# Nanobody replacements at a helix-and-loop site on human TLR5

The target was human Toll-like receptor 5 (TLR5), the innate immune sensor of bacterial flagellin.

Target segment: YKYDAYLCFSSKDFTWVQNALLKHLDTQYSDQNRFNLCFEERDFVPGENRIANIQDAIWNSRKIVCLVSRHFLRDGWCLEAFSYAQGRCLSDLNSALIMVVVGSLSQYQLMKHQSIRGFVQKQQYLRWPEDLQDVGWFLHKLSQQI

The site combined helical residues, including D13, W16, N19, A20, R70, H71 and L132, with loops at V102–S104 and W128–D131.

Starting nanobody: EVQLVESGGGLVQPGGSLRLSCAASGFTFSDYAMGWFRQAPGQEREFVALISWSGGSTDYSDSAKGRFTISRDNAKNTVYLQMNSLKPEDTGVYFCAATYYIYDSSGTYDYWGQGTQVTVSS

In silico complex, binder last:
Amino acid sequence: YKYDAYLCFSSKDFTWVQNALLKHLDTQYSDQNRFNLCFEERDFVPGENRIANIQDAIWNSRKIVCLVSRHFLRDGWCLEAFSYAQGRCLSDLNSALIMVVVGSLSQYQLMKHQSIRGFVQKQQYLRWPEDLQDVGWFLHKLSQQI
Amino acid sequence: EVQLVESGGGLVQPGGSLRLSCAASGFTFSDYAMGWFRQAPGQEREFVALISWSGGSTDYSDSAKGRFTISRDNAKNTVYLQMNSLKPEDTGVYFCAATYYIYDSSGTYDYWGQGTQVTVSS
């Protein structure tokens, strides 16, 4: 695989993703970091079809990490990428799709969205912590799943 | 339209107390973490306190710890800062801020208030 993980997130979440995840995980942000990550703002080819870029990122990445916030759930491209990544996971013995819930989203609120409902019903997701003291533990846990 | 409106600032003697309030509207208040920041003239805005969306987690700057208490009332869409044992170095404009994300106390906030002046002087 070209990438350890493709990070799928709404562009409205980018500043948070950069500060909370990329600075701690991505080798291009620091050579002390563990993973070669892919994300749209840096790694997509300008001028190519957005669907083609999303599909290429999914197939060229060992893992797909979907950062599910309220912005993600309101973005048709993010939901389509989630559905496409699920299709890849059906052809793979190991689940490649990692779902991370970000922000104040209850299981009831998540269940309203058909695209993610299977993961929500199985409680197959990580939740970004409310307590700052748990952020280090969360980053460790996420790193183990990648 | 999102609005954060601070109140409760004023002039107080050293060792005194003030309670700041920030009334929020235009967004779902219970979905957001709330912070207090302050800025003295000619200085950068600095972190004072943070409270998580449920109120279950708080964080303070070293200068605020032990003297200031952040709290929130989600039913009133209001966040508070109780400031005790005030010092002249606490003088500045105090800003309320809201963020959907919690990743550290120095992080980027989505919404900012206009500020309320606090002056600690004898």

All structures and binding effects described here came from computation, and none was measured. Numbering runs sequentially along each chain, with no antibody scheme, and every replacement was made in the binder.

At the start, the binder's CDR1 formed a salt bridge from D31 to target R70, and CDR2 lay against target E130–L132. CDR3 residues 100–103 stretched from target R70 to the helix carrying W16.

## CDR3 and target R70

With T99→V/Y100→T in place, the binder was predicted to match the running best, which remained the starting design. Binder Y100 had rested against target R70, V102 and G103 and hydrogen-bonded to the backbone of R70 and V102. Threonine made no lasting contact, nor did either residue at 99, while binder Y101 gained packing against target G103. The lost tyrosine contacts were apparently dispensable or compensated.

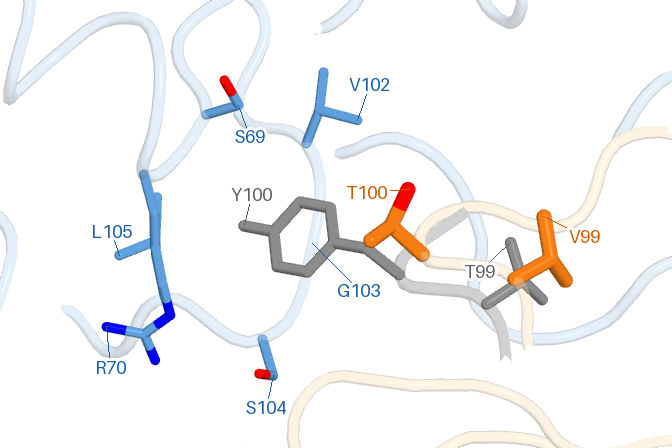
T99→V/Y100→T near target R70, V102 and G103, with old side chains gray, new ones orange and target residues blue. These views use one predicted model apiece and draw its polar contacts as dashes; the text follows the consensus of the predictions, so the two can differ.

The Y100→E/Y103→W design seemed, in the model, to bind about as strongly as the running best and was not kept. Binder E100 lay against target R70 without a salt bridge. Binder Y103 had covered target W16, N19 and A20 and hydrogen-bonded to N19, whereas tryptophan only grazed target L132. Binder D31 gained packing against target R70, but the contacts did not clearly explain the tie.

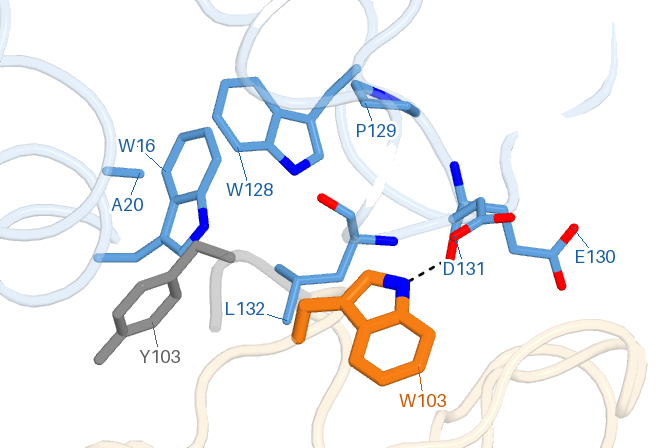
Y103→W among target W16, A20 and W128–L132.

Following S54→R/T99→V/Y100→E, the complex was predicted to be more stable, and this design became the running best. Binder E100 now formed a salt bridge with target R70 and a hydrogen bond with H71, although it sat near the target's negative D13. In CDR2, R54 traded serine's hydrogen bonds to target E130 for a salt bridge, while V99 in CDR3 stayed out of steady contact. Charge pairing plausibly helped, but no single replacement could be credited.

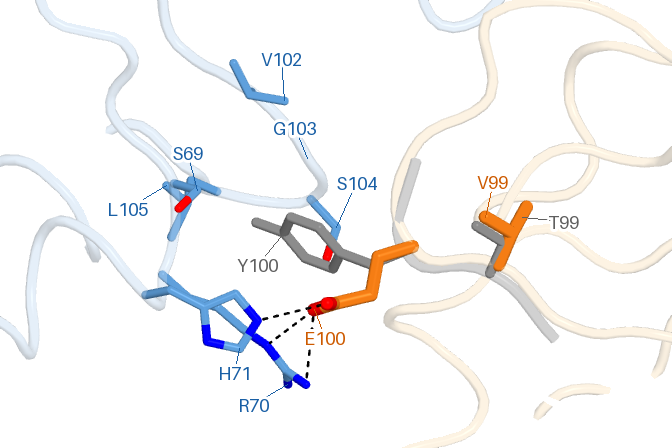
T99→V/Y100→E beside target R70, H71 and V102.

## CDR2 and the target's acidic loop

Versus the running best, the R54→S/S57→T design was computed to be the stronger binder and was carried forward. Binder S54 recovered its backbone and side-chain hydrogen bonds to target E130, and T57 leaned on target D131 as serine had. The arginine salt bridge was evidently unnecessary, and a small hydroxyl may suit this carboxylate better, though T57 could also have contributed.

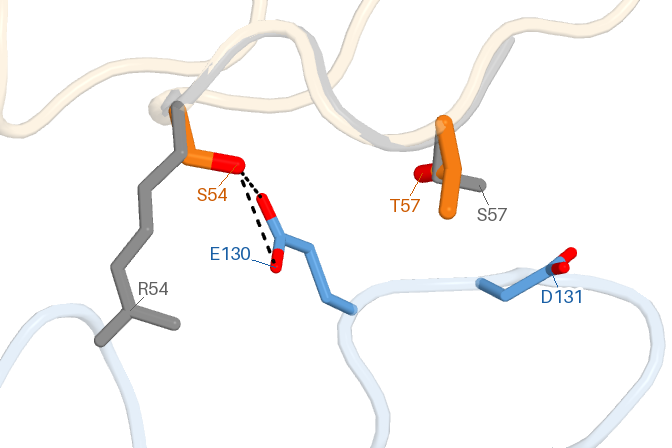
R54→S/S57→T facing target E130 and D131.

Swapped into the running best, A33→R/T57→S did not alter predicted binding and was set aside. Binder A33 had no stable contact, while arginine reached target E130 and L132 and hydrogen-bonded to the backbone of P129 and E130. Binder position 57 still met target D131, but the bond from binder Y103 to target N19 disappeared. The added contacts brought no net benefit.

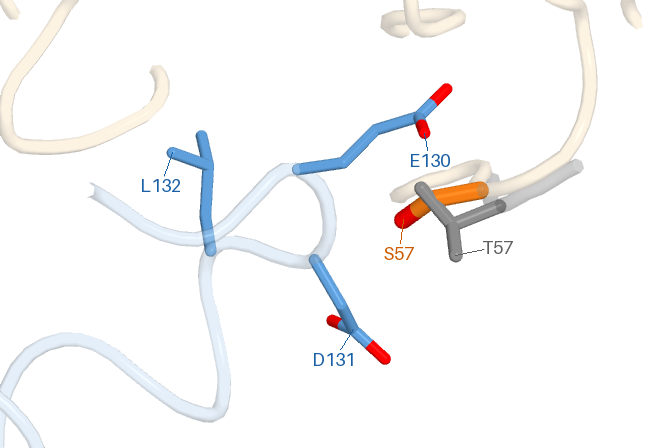
T57→S beside target E130, D131 and L132.

For T57→S/S105→E, modelled binding improved slightly, giving a new running best. Binder residue 57 stayed against target D131, and residue 105 only brushed target L132 before and after. The contacts did not explain this small gain.

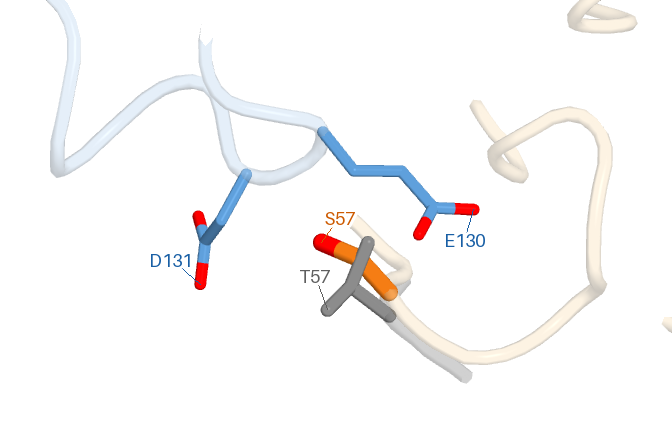
T57→S next to target E130 and D131.

## Polar contacts at target R70 and E130

With E100→S/E105→S in place, the binder was predicted to fall far short of the running best. Serine at 100 made no persistent contact, giving up the salt bridge to target R70 and the hydrogen bond and packing with H71. Binder position 105 remained marginal at target L132. The likeliest reading was that glutamate's pairing with target R70 outweighed any repulsion from D13, although the two replacements were not separated.

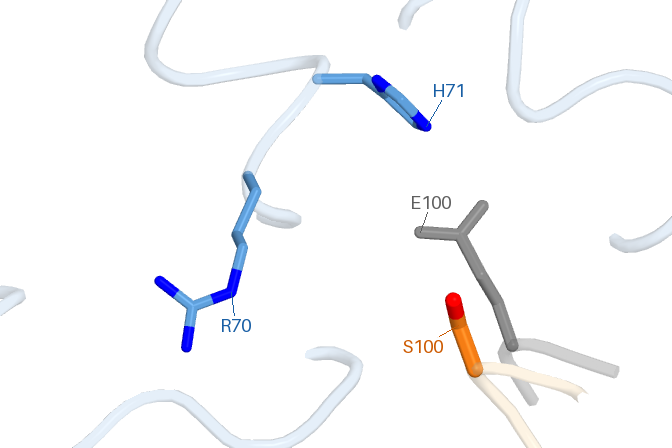
E100→S opposite target R70 and H71.

The S54→T/E105→S design appeared, by prediction, to bind less strongly than the running best and was dropped. Binder T54 kept serine's hydrogen bonds to target E130 and added packing there, while residue 105 still skimmed target L132. The extra methyl group may have fitted awkwardly, or losing binder E105 may have mattered. No lost contact accounted for the decline.

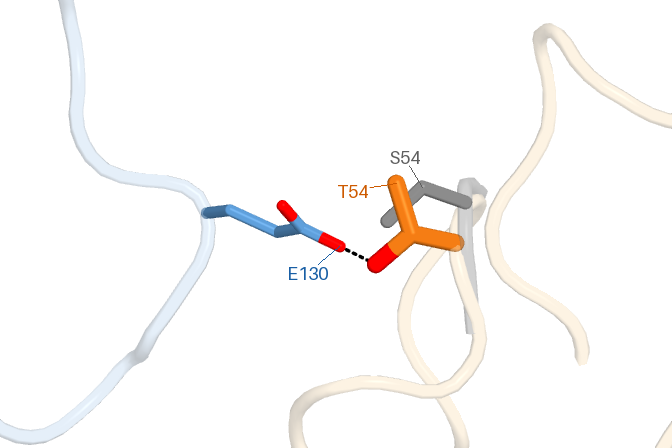
S54→T beside target E130.

## The target's W16 helix

Following Y103→L/E105→S, the modelled complex was far less stable, and the running best stood. Leucine still touched target W16 and A20 but lost the tyrosine's packing and hydrogen bond with N19. The glancing contact at binder 105 was unchanged. Leucine is shorter and has neither ring nor hydroxyl, so it may have covered this helix less well, though its share of the loss was uncertain.

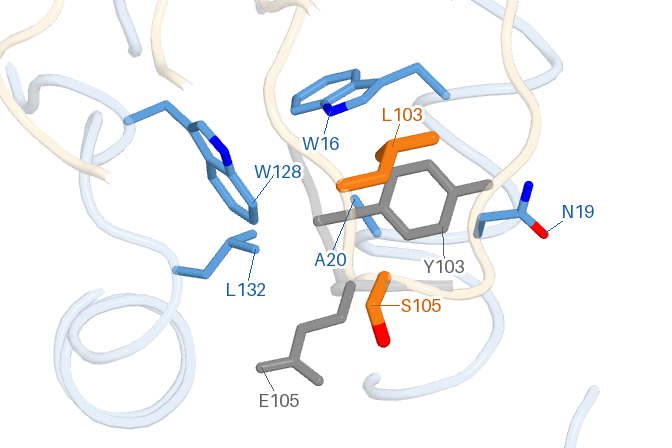
Y103→L/E105→S with target W16, N19, A20 and L132.

Against the running best, the S54→Y/Y103→S design was expected to be much the weaker binder and was discarded. It could not be placed reliably on the target, so its contacts could not be interpreted. Bulk at binder 54 might have disrupted the bonds to target E130, and shortening binder 103 might have uncovered target W16, N19 and A20.

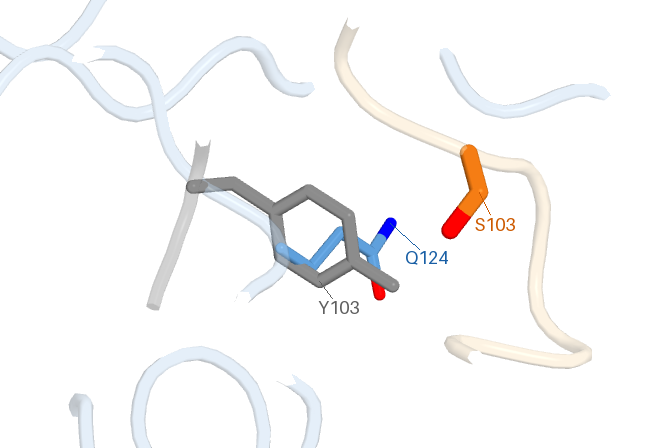
Y103→S and target Q124, with the earlier binder superimposed on the new pose.

## Around target W128 and L132

Introduced into the running best, I102→T/E105→S boosted predicted binding, and both replacements were kept. Like isoleucine, binder T102 bonded through its backbone to target W128 and sat against L132, which binder 105 still only grazed. Elsewhere, binder Y101 gained packing with target S69, binder E100 was no longer close to target D13, and binder Y103 lost its bond to target N19. A small shift of CDR3 that eased repulsion could explain the gain. Neither binder E105 nor that hydrogen bond appeared essential.

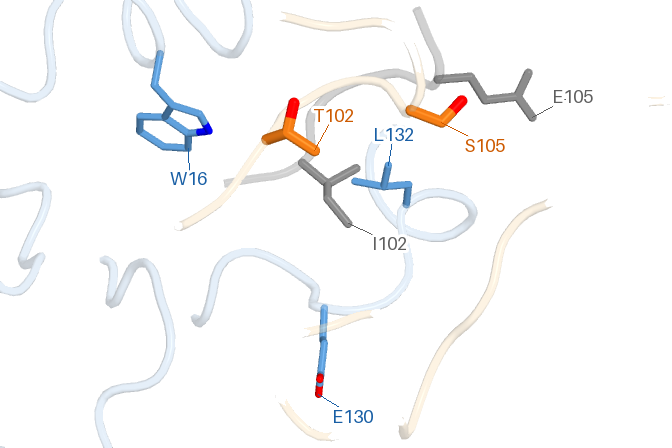
I102→T/E105→S near target W16, E130 and L132.

In the case of A33→Y/T102→L/S106→E, computed binding improved slightly, and the design became the running best. Unlike alanine, binder Y33 lay against target E130 and L132 and hydrogen-bonded to the E130 backbone. Binder L102 preserved threonine's contacts, position 106 had no steady partner either way, and E100 lost its hydrogen bond to target H71. The tyrosine may have helped, but arginine had made similar contacts there in a design that only tied.

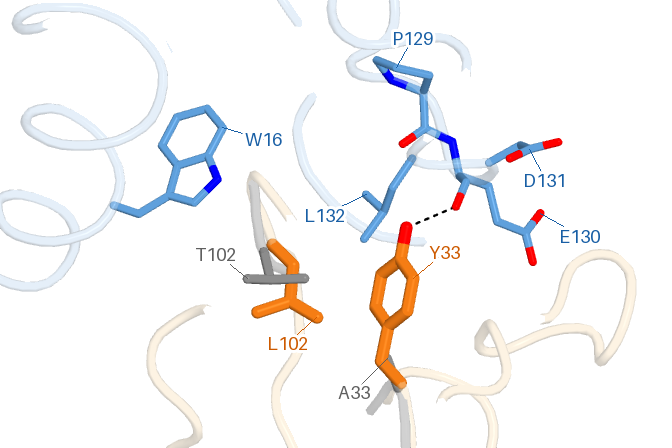
A33→Y/T102→L with target W16 and P129–L132.

With S105→A in place, the binder was predicted to equal the running best, so serine stayed. Both side chains made only fleeting contact with target L132, and binder W53 lost its packing against target G103. The hydroxyl at binder 105 seemed to contribute little.

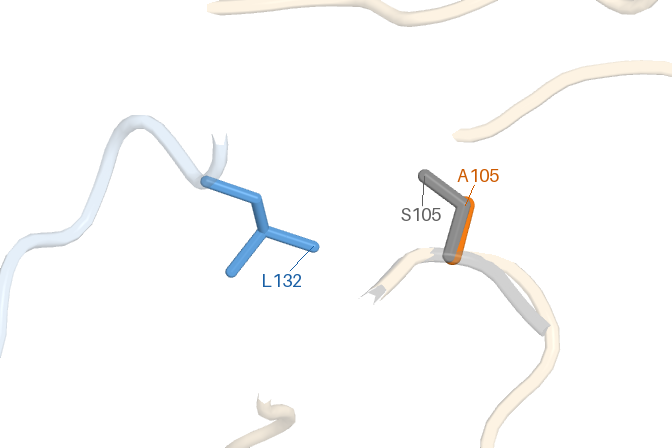
S105→A beside target L132.

The L102→I/G107→Q design was modelled as binding about as strongly as the running best and was not adopted. Binder I102 kept leucine's contacts and added a backbone hydrogen bond to target W16, while position 107 remained without a steady partner. Binder Y103 regained target W16 and its bond to N19, and binder Y101 met target H71 but lost its bond to D13. Binder Y33 and W53 also shed some packing, so gains and losses may have cancelled.

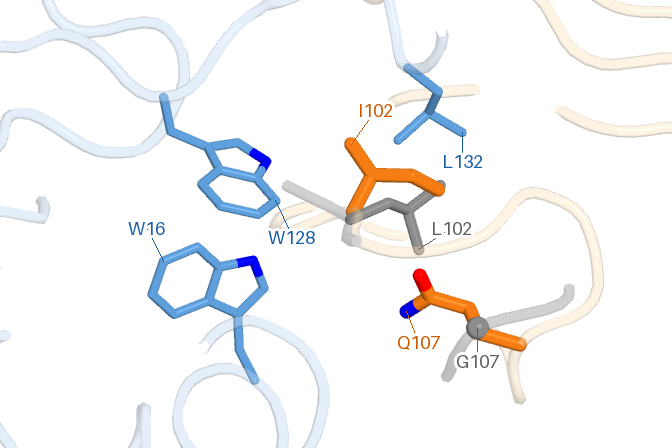
L102→I/G107→Q near target W16, W128 and L132.

## The target helices carrying L132 and N19

Following D59→L/S105→A/G107→Q, the complex was computed to be about equally stable, leaving the running best unchanged. Binder D59 had no steady contact by this stage, and leucine merely brushed target L132 and Q133. Binder A105 stayed marginal and Q107 made no lasting contact. Binder Y101 exchanged its bond to target D13 for one to the R70 backbone, among other nearby shifts. These peripheral positions appeared tolerant of quite different chemistry.

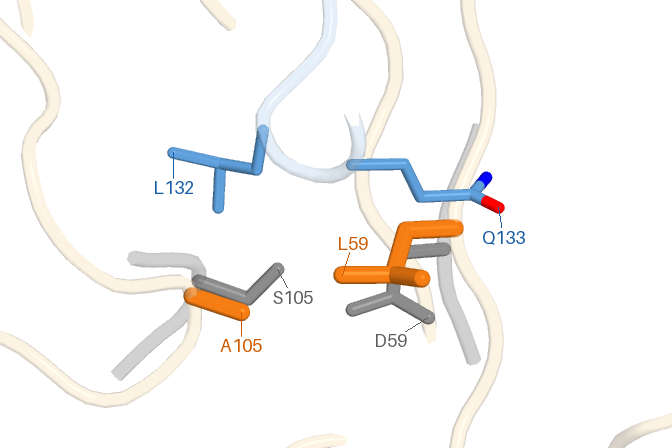
D59→L/S105→A beside target L132 and Q133.

Placed alone in the running best, Y103→L impaired predicted binding and was rejected. Leucine touched target N19 and A20 just as tyrosine had, but binder L102 lost its backbone bond to target W128, and binder Y33 lost packing against target E130. The tyrosine had no hydrogen bond to target N19 in this background, so its advantage may lie in a ring that holds neighbouring binder residues in position.

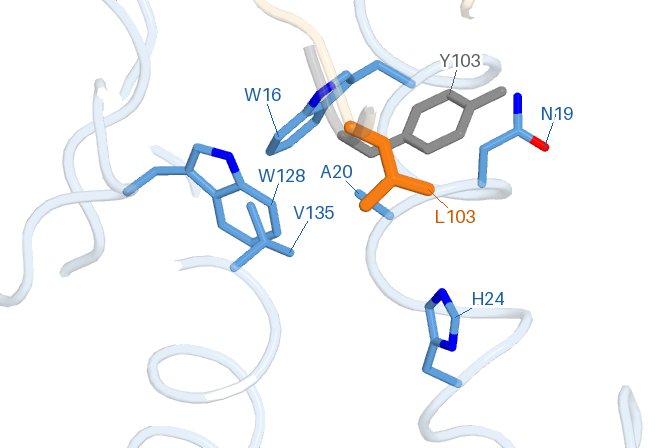
Y103→L among target W16, N19, A20 and W128.

## The interface as a whole

The best design overall carried A33→Y/T99→V/Y100→E/I102→L/S106→E. It was predicted to bind far better than the starting nanobody, with a confidently modelled interface.

Final sequence: EVQLVESGGGLVQPGGSLRLSCAASGFTFSDYYMGWFRQAPGQEREFVALISWSGGSTDYSDSAKGRFTISRDNAKNTVYLQMNSLKPEDTGVYFCAAVEYLYDSEGTYDYWGQGTQVTVSS

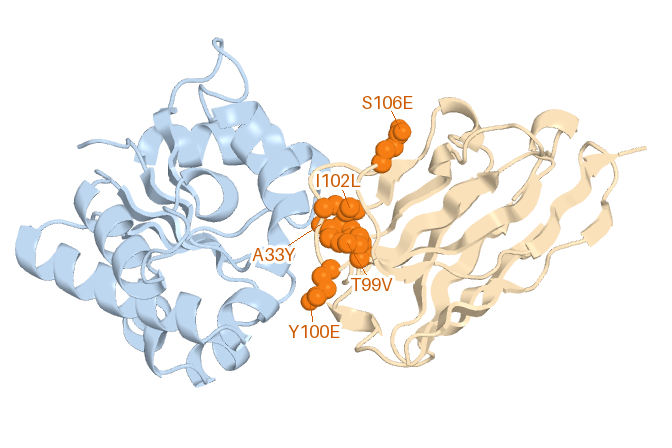
The whole final complex, with the target pale blue, the binder pale orange and side chains that differ from the start as orange spheres.

The predictions favored a CDR3 with glutamate at 100 to pair with target R70, and tyrosine at 103 against target N19 and A20. Binder position 102 bonded to target W128 through its backbone and accepted isoleucine, threonine or leucine against L132. At target E130, they favored a small serine at binder 54 and, more tentatively, tyrosine at 33. Binder D31, S52, W53 and Y101 also carried the interface, supplying an acid, a hydroxyl and aromatic surfaces, but were never replaced.

The predictions argued most directly against leucine at binder 103. Serine at 100 or 103, and threonine or tyrosine at 54, appeared only in designs predicted to be weaker, though always alongside another replacement. Binder positions 59, 99 and 105–107 had little or no target contact in the later designs and showed no clear side-chain preference.